The target is an antitoxin VbhA domain-containing protein from Microvirga, possibly one domain of it. The binder, an antibody Fv, meets it at a site made of helices and loops.

Target sequence: MTYSRDTTAISEITGQAVNTWSEEWQHECEARAVLKMSKEERDRFFNGKKDADGKTIDRGVISIRGLKSAEQIRTTVERMQVARG

Starting Fv: VH: EVQLVQSGAEVKKPGASVKVSCKASGYTFTDYEMHWVRQAPGQGLEWIGGINLENGDEFYRRKFQGRVTMTADTSTSTVYMELSSLRSEDTAVYYCARGEEEDGPFDYWGQGTLVTVSS VL: DVQVTQSPSSLSASVGDRVTITCRSSESPSLFSYRRGSSWYLHKPGKAPQLLIYEASKRASGVPDRFSGSGSGTDFTLTISSLQPEDFATYYCQQAYLSSYTFGQGTKVEIK

Computed backbone of the complex, before any changes:
């Protein structure tokens, strides 16, 4: 059944079960995505991008969620790198 | 009671621009974002973009970049969407829709504005 | 841009039937455990769309409890437990992430 996978997953950082509805799991998912990004893609993810006319192409994490939230994602990336060795 | 009332239908020629208005009432205008969604004949719903009414940030789907501008007048609680360089493919009903910040759903919608682009 | 695909594109059903519509995202499952951005809408010709479900499973105000939503990874579903005459409409799912919104192509539910 899809519901069991929808409610729990194993944290890559801690090795323990985590609720897939939780902020903790969301941060792990975002960190995993960031680790797959190029330097340019990471910059776009955090800072967004504007076109030549100054109109927003992508809003970034900093613009939408603020600097503190962006730092929480960066911290999770670091923790995941450590966990991976 | 939340209401979003849009301006009337428009008929335009290719290459022209159209400006559709959306007047909000029944809530604190600057507490929400305003989004624009269109539906072309026989097609599904398509998100165009939005504007954060607290800080004025505009954000658009990539395909509309360069052709769309969203503005707001807080004194009249009105949002505007201007679409330029019109093509026949832009014929659609255009809706404004209210959403909470941080990826909120569109809980209230305007009645829709038909924009017809024909030569 | 994220693509969101609904299935089926259309269906024919009778009053009283159980109807299930599935929405699938083209993005990685790890990004789409984000339930806050998952919504369902009902749309009838000549009327504005109406929010049915938000945050994957929460019913909007005034929406009957025959409508329910659930999600799993990149897939989420809308279920109508017993179809009523007023439920014949086109249904759209929506995914939102970092202020980027994408609708599915729609599912037309027609009377059999």
């Amino acid at each position: 059944m899809t519901y069991s996978r929808d409610t729990t997953a194993i944290s890559e950082i801690t090795g323990q079960a985590v609720n897939t509805w939780s902020e903790e799991w969301q941060h792990e998912c975002e960190a995993r995505a960031v680790l797959k990004m190029s330097k340019e893609e990471r910059d776009r993810f955090f800072n967004g991008k504007k076109d030549a006319d100054g109109k927003t192409i992508d809003r970034g994490v900093i613009s939408i969620r603020g600097l503190k939230s962006a730092e929480q994602i960066r911290t999770t990336v670091e923790r995941m790198q450590v966990a991976r060795g | 009671e939340v209401q979003l009332v849009q301006s009337g239908a428009e008929v335009k020629k290719p290459g022209a621009s159209v400006k559709v208005s959306c007047k909000a009432s029944g809530y604190t205008f600057t507490d929400y974002e305003m989004h624009w969604v269109r539906q072309a004949p026989g097609q599904g719903l398509e998100w165009i973009g939005g504007i954060n009414l607290e800080n004025g940030d505009e954000f658009y789907r990539r395909k509309f970049q360069g052709r769309v501008t969203m503005t707001a007048d807080t004194s009249t609680s009105t949002v505007y969407m201007e679409l330029s360089s019109l093509r026949s493919e832009d014929t659609a009903v255009y809706y404004c829709a209210r959403g909470e910040e941080e990826d909120g759903p569109f809980d209230y919608w305007g009645q829709g504005t038909l924009v017809t682009v024909s030569s | 841009d994220v693509q969101v695909t609904q299935s089926p594109s259309s269906l024919s059903a009778s009053v009283g039937d159980r109807v299930t519509i599935t929405c699938r995202s083209s993005e990685s499952p790890s990004l789409f455990s984000y339930r806050r951005g998952s919504s369902w809408y009902l749309h009838k010709p000549g009327k504005a769309p109406q929010l049915l479900i938000y945050e994957a499973s929460k019913r909007a105000s005034g929406v009957p409890d025959r409508f329910s939503g659930s999600g799993s990874g990149t897939d989420f579903t809308l279920t109508i437990s017993s179809l009523q005459p007023e439920d014949f409409a086109t249904y759209y799912c929506q995914q939102a992430y970092l202020s980027s919104y994408t609708f599915g192509q729609g599912t037309k539910v027609e009377i059999k």

The site includes Q26, E30, F45, V61 and I64 in helices, and W21, T56 and R59 in loops. Binder residues are marked heavy or light, and unmarked residues are the target's. Numbering is sequential along each chain, not by an antibody scheme. All structures and binding effects here are model predictions, so experiments might disagree. Each round alters the template, the best design so far.

## Round 1: light 99

Light S99→Q lengthens a CDR-L3 serine that hydrogen-bonds to R59 and rests against it. Per the model, the change appears to compromise binding, so the template stays. No reliable pose emerges, but glutamine may be too long for the serine's place.

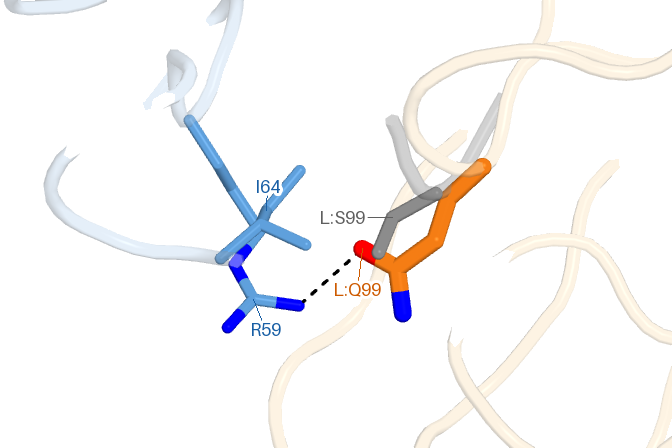
Light S99→Q near R59 and I64, with the old side chain gray, the new one orange and target residues blue. Only one of the repeated predictions is pictured each time, with dashes for its possible hydrogen bonds; a bond that most other predictions lack is treated as absent in the text.

## Round 2: light 34 and 35

Light Y34→N and light R35→Q replace CDR-L1 residues lying against Q26 and W21, respectively. If the binder is given both, it is expected to bind worse. The variant cannot be placed confidently. Smaller polar side chains may cover less surface, though neither change can be blamed alone.

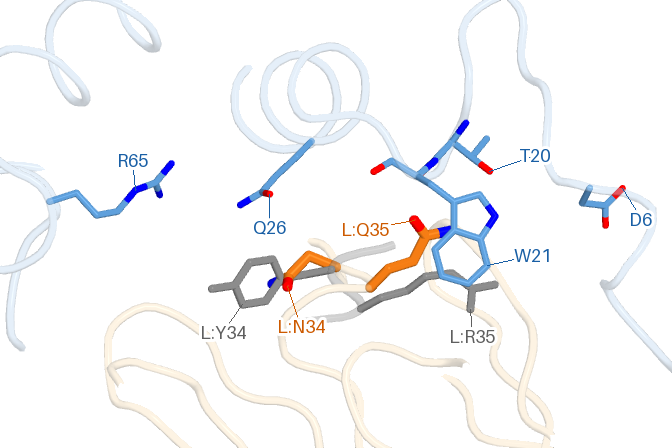
Light Y34→N and R35→Q with target W21, Q26 and R65.

## Round 3: light 35

Light R35→I makes the residue against W21 hydrophobic. With it applied, predicted binding is roughly maintained, and the template keeps arginine. Isoleucine still touches W21, while heavy E102 picks up contact with R65. The tryptophan contact apparently needs no positive charge.

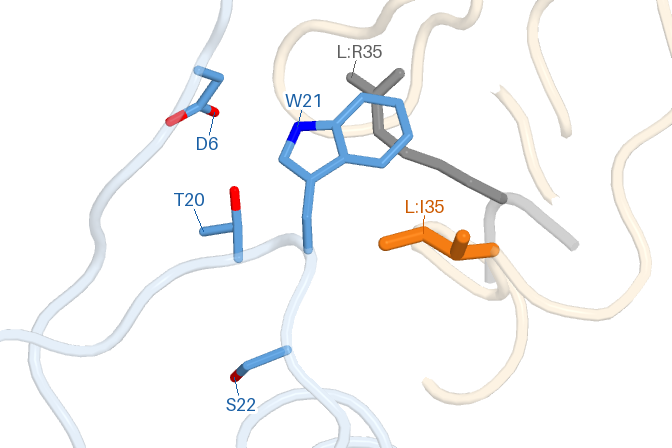
Light R35→I with target T20, W21 and S22.

## Round 4: heavy 56 and 103

Heavy G56→D in CDR-H2 and heavy D103→G in CDR-H3 alter residues with no consistent target contact. Together they lower predicted affinity. There is no dependable pose, and contacts do not explain the loss. Removing or adding a glycine could disturb either loop's shape.

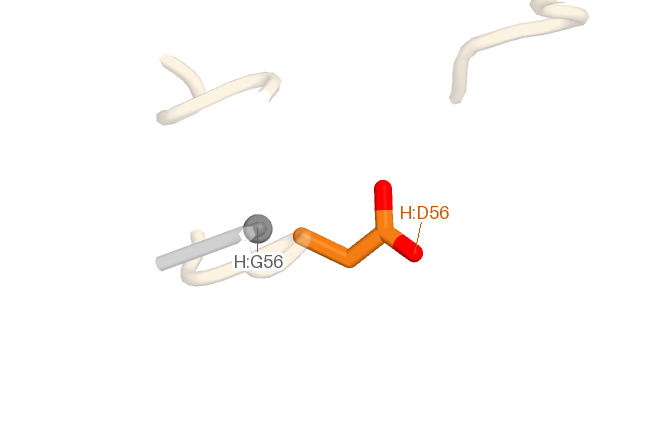
Heavy G56→D, with no target residue close enough to draw.

## Round 5: light 98

Light L98→Y replaces a CDR-L3 leucine nestled among F45, V61 and I64. In the prediction, this appears to weaken binding. The new contacts are uncertain, but a large ring with a polar tip probably fits this hydrophobic patch poorly.

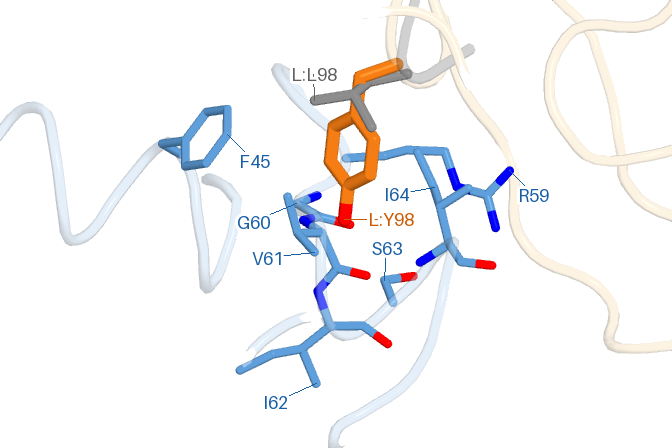
Light L98→Y laid onto the template's pose, near F45, V61 and I64.

## Round 6: light 35 and 97

Light R35→N changes a contact with W21, and light Y97→K replaces a CDR-L3 tyrosine hydrogen-bonded to E30. Given both, the binder is expected to bind worse, and its pose is unresolved. Lysine could in principle pair with E30, but it lacks tyrosine's broad ring. Either change may be responsible.

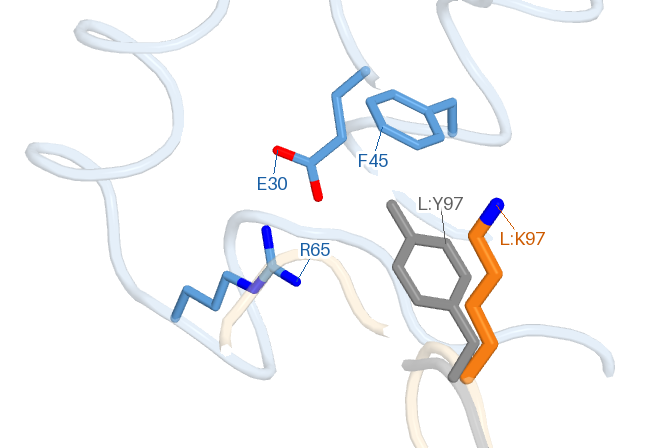
Light Y97→K laid onto the template's pose, near E30, F45 and R65.

## Round 7: light 31

Light L31→V shortens a CDR-L1 residue touching A33. With valine in place, modelled binding is about the same, so the leucine stays. Valine makes no lasting target contact, which suggests that touching A33 adds little.

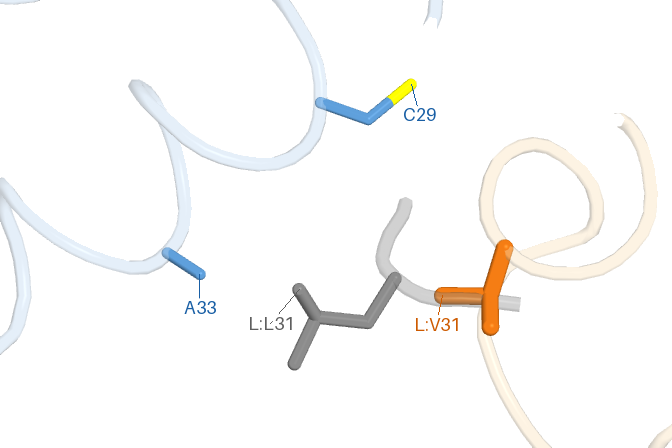
Light L31→V with target C29 and A33.

## Round 8: light 56

Light A56→L enlarges a CDR-L2 alanine that has no regular contact with the target. The change raises predicted affinity greatly and enters the template.

Leucine reaches W21, probably burying ring surface that alanine is too short to cover. The neighbourhood also adjusts: light R35 stops leaning on W21, light S33 settles against it, and the light G73 backbone hydrogen-bonds to it. Heavy D57 gains a hydrogen bond to S63.

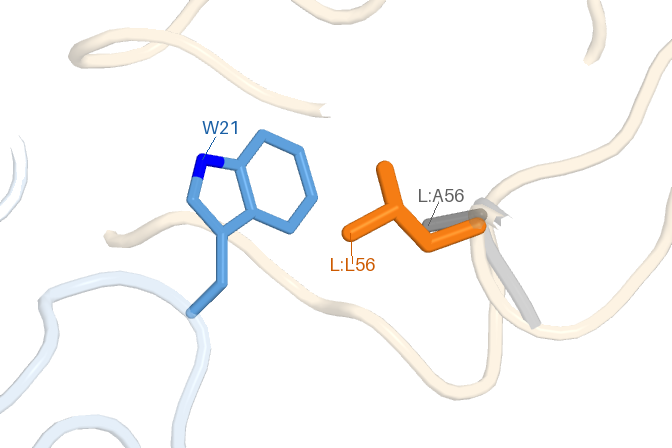
Light A56→L beside W21, with the old binder laid onto the new pose.

## Round 9: heavy 57 and light 34

Heavy D57→Y replaces a CDR-H2 aspartate that forms a salt bridge with R59 and a hydrogen bond to S63. Light Y34→V shrinks the residue against Q26. Per the model, the pair appears to compromise binding severely. No trustworthy pose results, and the lost charge, the lost ring or both could be the cause.

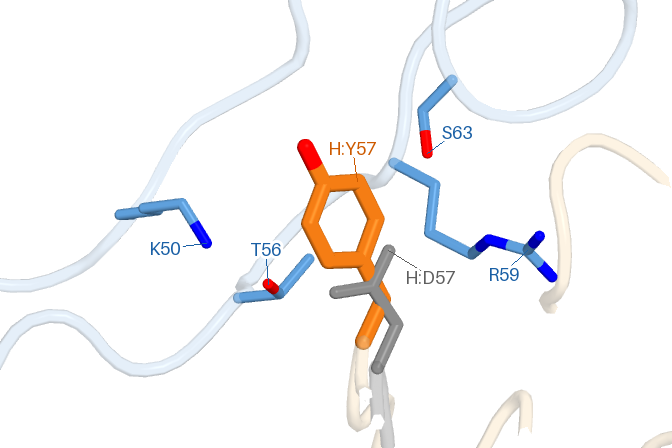
Heavy D57→Y with target K50, T56, R59 and S63.

## Round 10: light 34

Light Y34→L changes only the tyrosine against Q26. If the binder is given this leucine, it is expected to bind far worse. Its contacts cannot be assigned with confidence, but hydrophobicity alone seems a poor substitute for tyrosine's flat ring and hydroxyl.

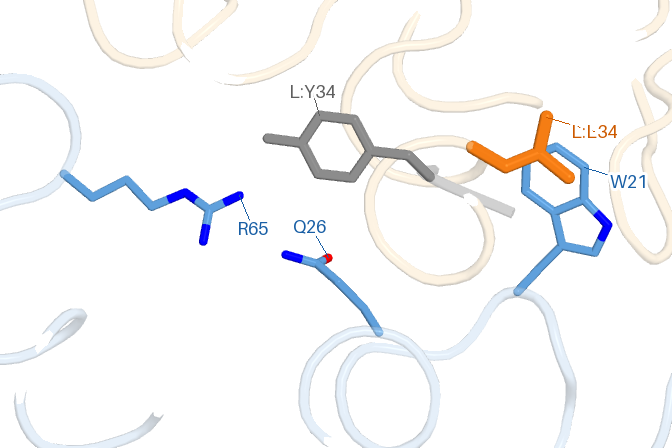
Light Y34→L laid onto the template's pose, near W21, Q26 and R65.

## Round 11: heavy 57

Heavy D57→E adds one carbon to the acid engaging R59 and S63. With it applied, predicted binding is enhanced, and the variant becomes the template. Glutamate keeps both interactions, adds a salt bridge to K50 and a hydrogen bond to T56, and lies along T56 and R59. Longer reach with the same charge likely explains the gain, despite a lost contact between light D75 and Y3.

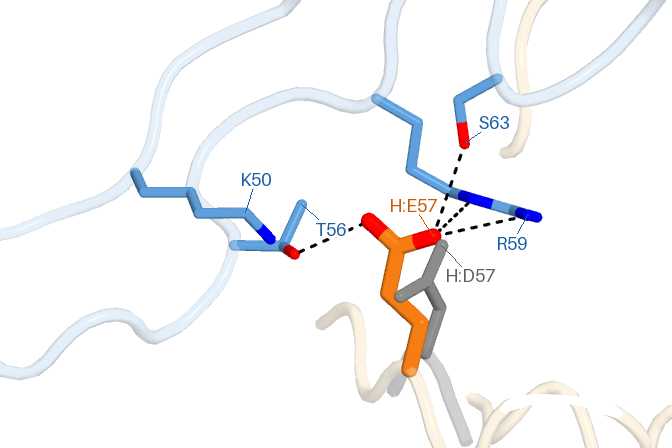
Heavy D57→E with target K50, T56, R59 and S63.

## Round 12: heavy 102

Heavy E102→K reverses the charge of a CDR-H3 residue resting on I64 and R65. This lowers predicted affinity sharply. Lysine keeps I64 but leaves R65, and light S72 loses its hydrogen bond to the R5 backbone. An added positive charge is plausibly unwelcome near the target's arginines in this template.

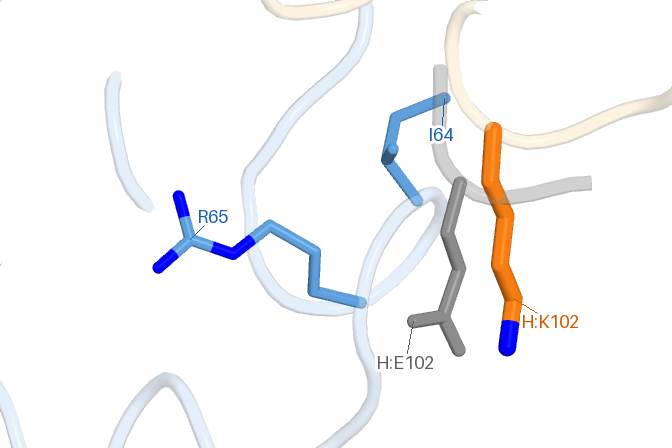
Heavy E102→K with target I64 and R65.

## Round 13: heavy 52 and 102

Heavy N52→D charges a CDR-H2 residue that only grazes R59, while heavy E102→K again replaces the glutamate on I64 and R65. In the prediction, the pair appears to boost binding greatly, and both changes join the template.

Heavy D52 forms a salt bridge with R59. Heavy K102 touches I64 and hydrogen-bonds to the S63 backbone, though it sits near the like-charged R59. Heavy D103 now meets I64, light Y34 meets R65 and light S38 meets W21. Hydrogen bonds from heavy E57 to S63 and heavy Q65 to T56 disappear.

Only heavy N52→D separates this variant from round 12's, so it accounts for the reversal, perhaps by gripping R59 while offsetting the lysine's charge. Whether the lysine itself helps here is untested.

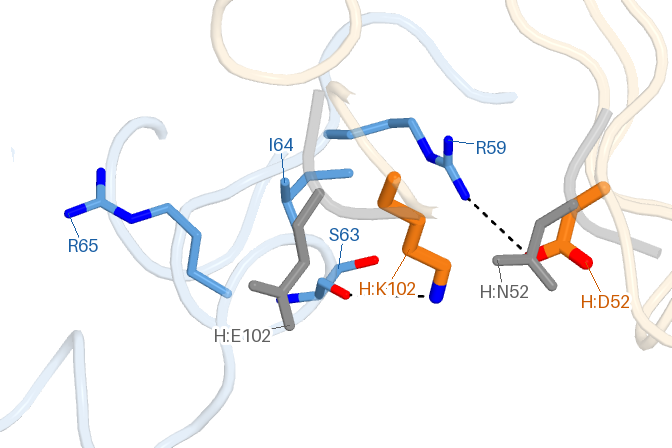
Heavy N52→D and E102→K with target R59, S63, I64 and R65.

## Round 14: heavy 55

Heavy N55→D adds an acid at a CDR-H2 position with no stable target contact. Given this change, the binder is expected to bind much as before, and the template stays. The aspartate finds no partner either, suggesting that negative charge helps only where it reaches one.

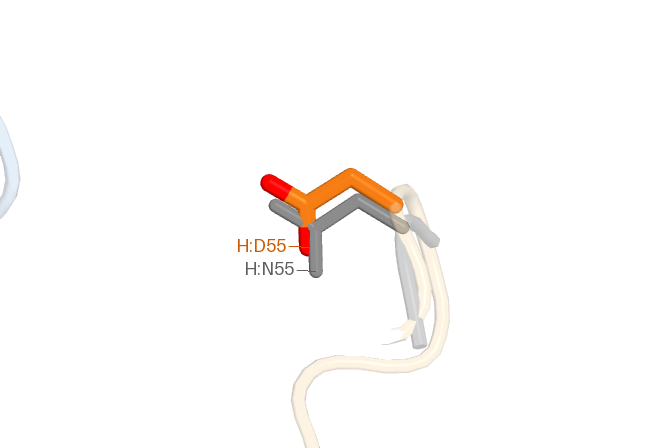
Heavy N55→D, with no target residue near enough to show.

## Round 15: heavy 59

Heavy F59→L removes a CDR-H2 ring lying against target R59. With it applied, predicted binding is greatly reduced. Leucine still touches R59, as heavy K102 now does, and heavy R62 is no longer close to R44. Light R35 and light S38 lose their contacts with W21. An aromatic face can attract arginine's flat, charged group, which may be what leucine fails to replace.

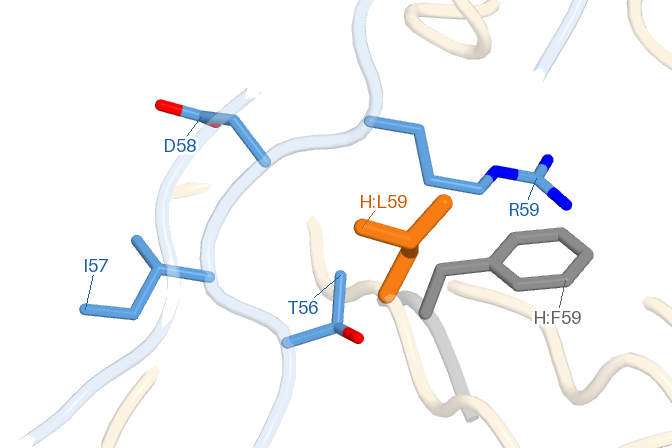
Heavy F59→L with target T56, D58 and R59.

## Round 16: light 98

Light L98→I moves the branch point of the side chain among F45, V61 and I64. The change lowers predicted affinity steeply. Isoleucine touches G60, V61 and I64 but misses F45, and light D75 loses a backbone hydrogen bond to W21. Since tyrosine also fares worse, this patch seems to select for leucine's shape.

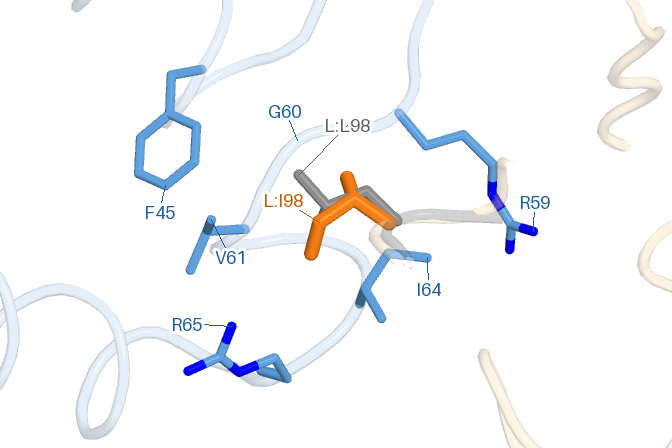
Light L98→I with target F45, G60, V61 and I64.

## Round 17: light 34 and 35

Light Y34→L replaces the ring against Q26 and R65, and light R35→G removes an arginine hydrogen-bonded to the W21 backbone. Per the model, the pair appears to compromise binding heavily.

The pose shifts, with leucine touching W21 and Q26 and glycine holding no contact. Light S33 loses T20 and W21, and heavy D103 loses I64, although heavy E58 gains a backbone hydrogen bond to T56. Round 10 suggests that the leucine could suffice for the loss, leaving glycine's share unknown.

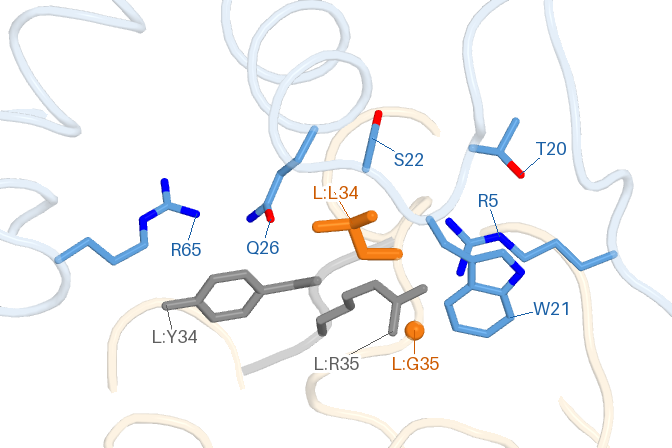
Light Y34→L and R35→G with target T20, W21, Q26 and R65.

## What the predictions favor

The best design is round 13's, predicted to bind far better than the start. It carries light A56→L, heavy D57→E, heavy N52→D and heavy E102→K.

Final Fv: VH: EVQLVQSGAEVKKPGASVKVSCKASGYTFTDYEMHWVRQAPGQGLEWIGGIDLENGEEFYRRKFQGRVTMTADTSTSTVYMELSSLRSEDTAVYYCARGEEKDGPFDYWGQGTLVTVSS VL: DVQVTQSPSSLSASVGDRVTITCRSSESPSLFSYRRGSSWYLHKPGKAPQLLIYELSKRASGVPDRFSGSGSGTDFTLTISSLQPEDFATYYCQQAYLSSYTFGQGTKVEIK

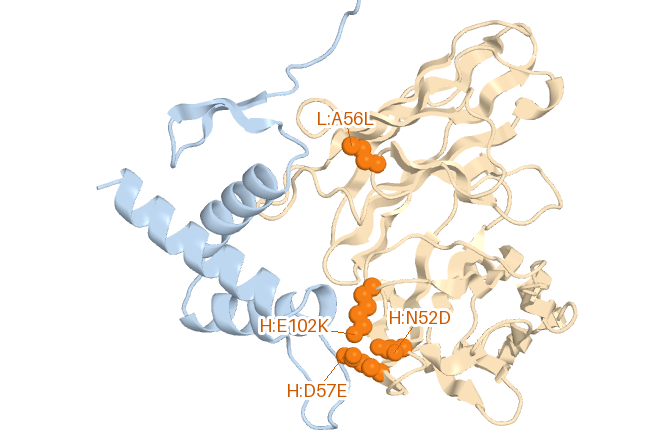
The final complex, target pale blue and binder pale orange, with side chains that differ from the start as orange spheres.

The predictions favor surrounding target R59 with acids at heavy 33, 52 and 57, the last long enough to reach K50 too. An aromatic ring at heavy 59 and a small serine at light 99 complete that setting. They also favor leucine at light 98 for the F45, V61 and I64 patch, leucine at light 56 against W21, and tyrosine at light 34 against Q26 and R65. Light Y97, bonded to E30, looks worth keeping, though it is never changed alone.

Little appears to come from trimming light 31 or adding charge out of the target's reach. The predictions argue against lysine at heavy 102 without the acid at heavy 52, against trading the rings at heavy 59 and light 34 for leucine, and against reshaping light 98, even to its isomer.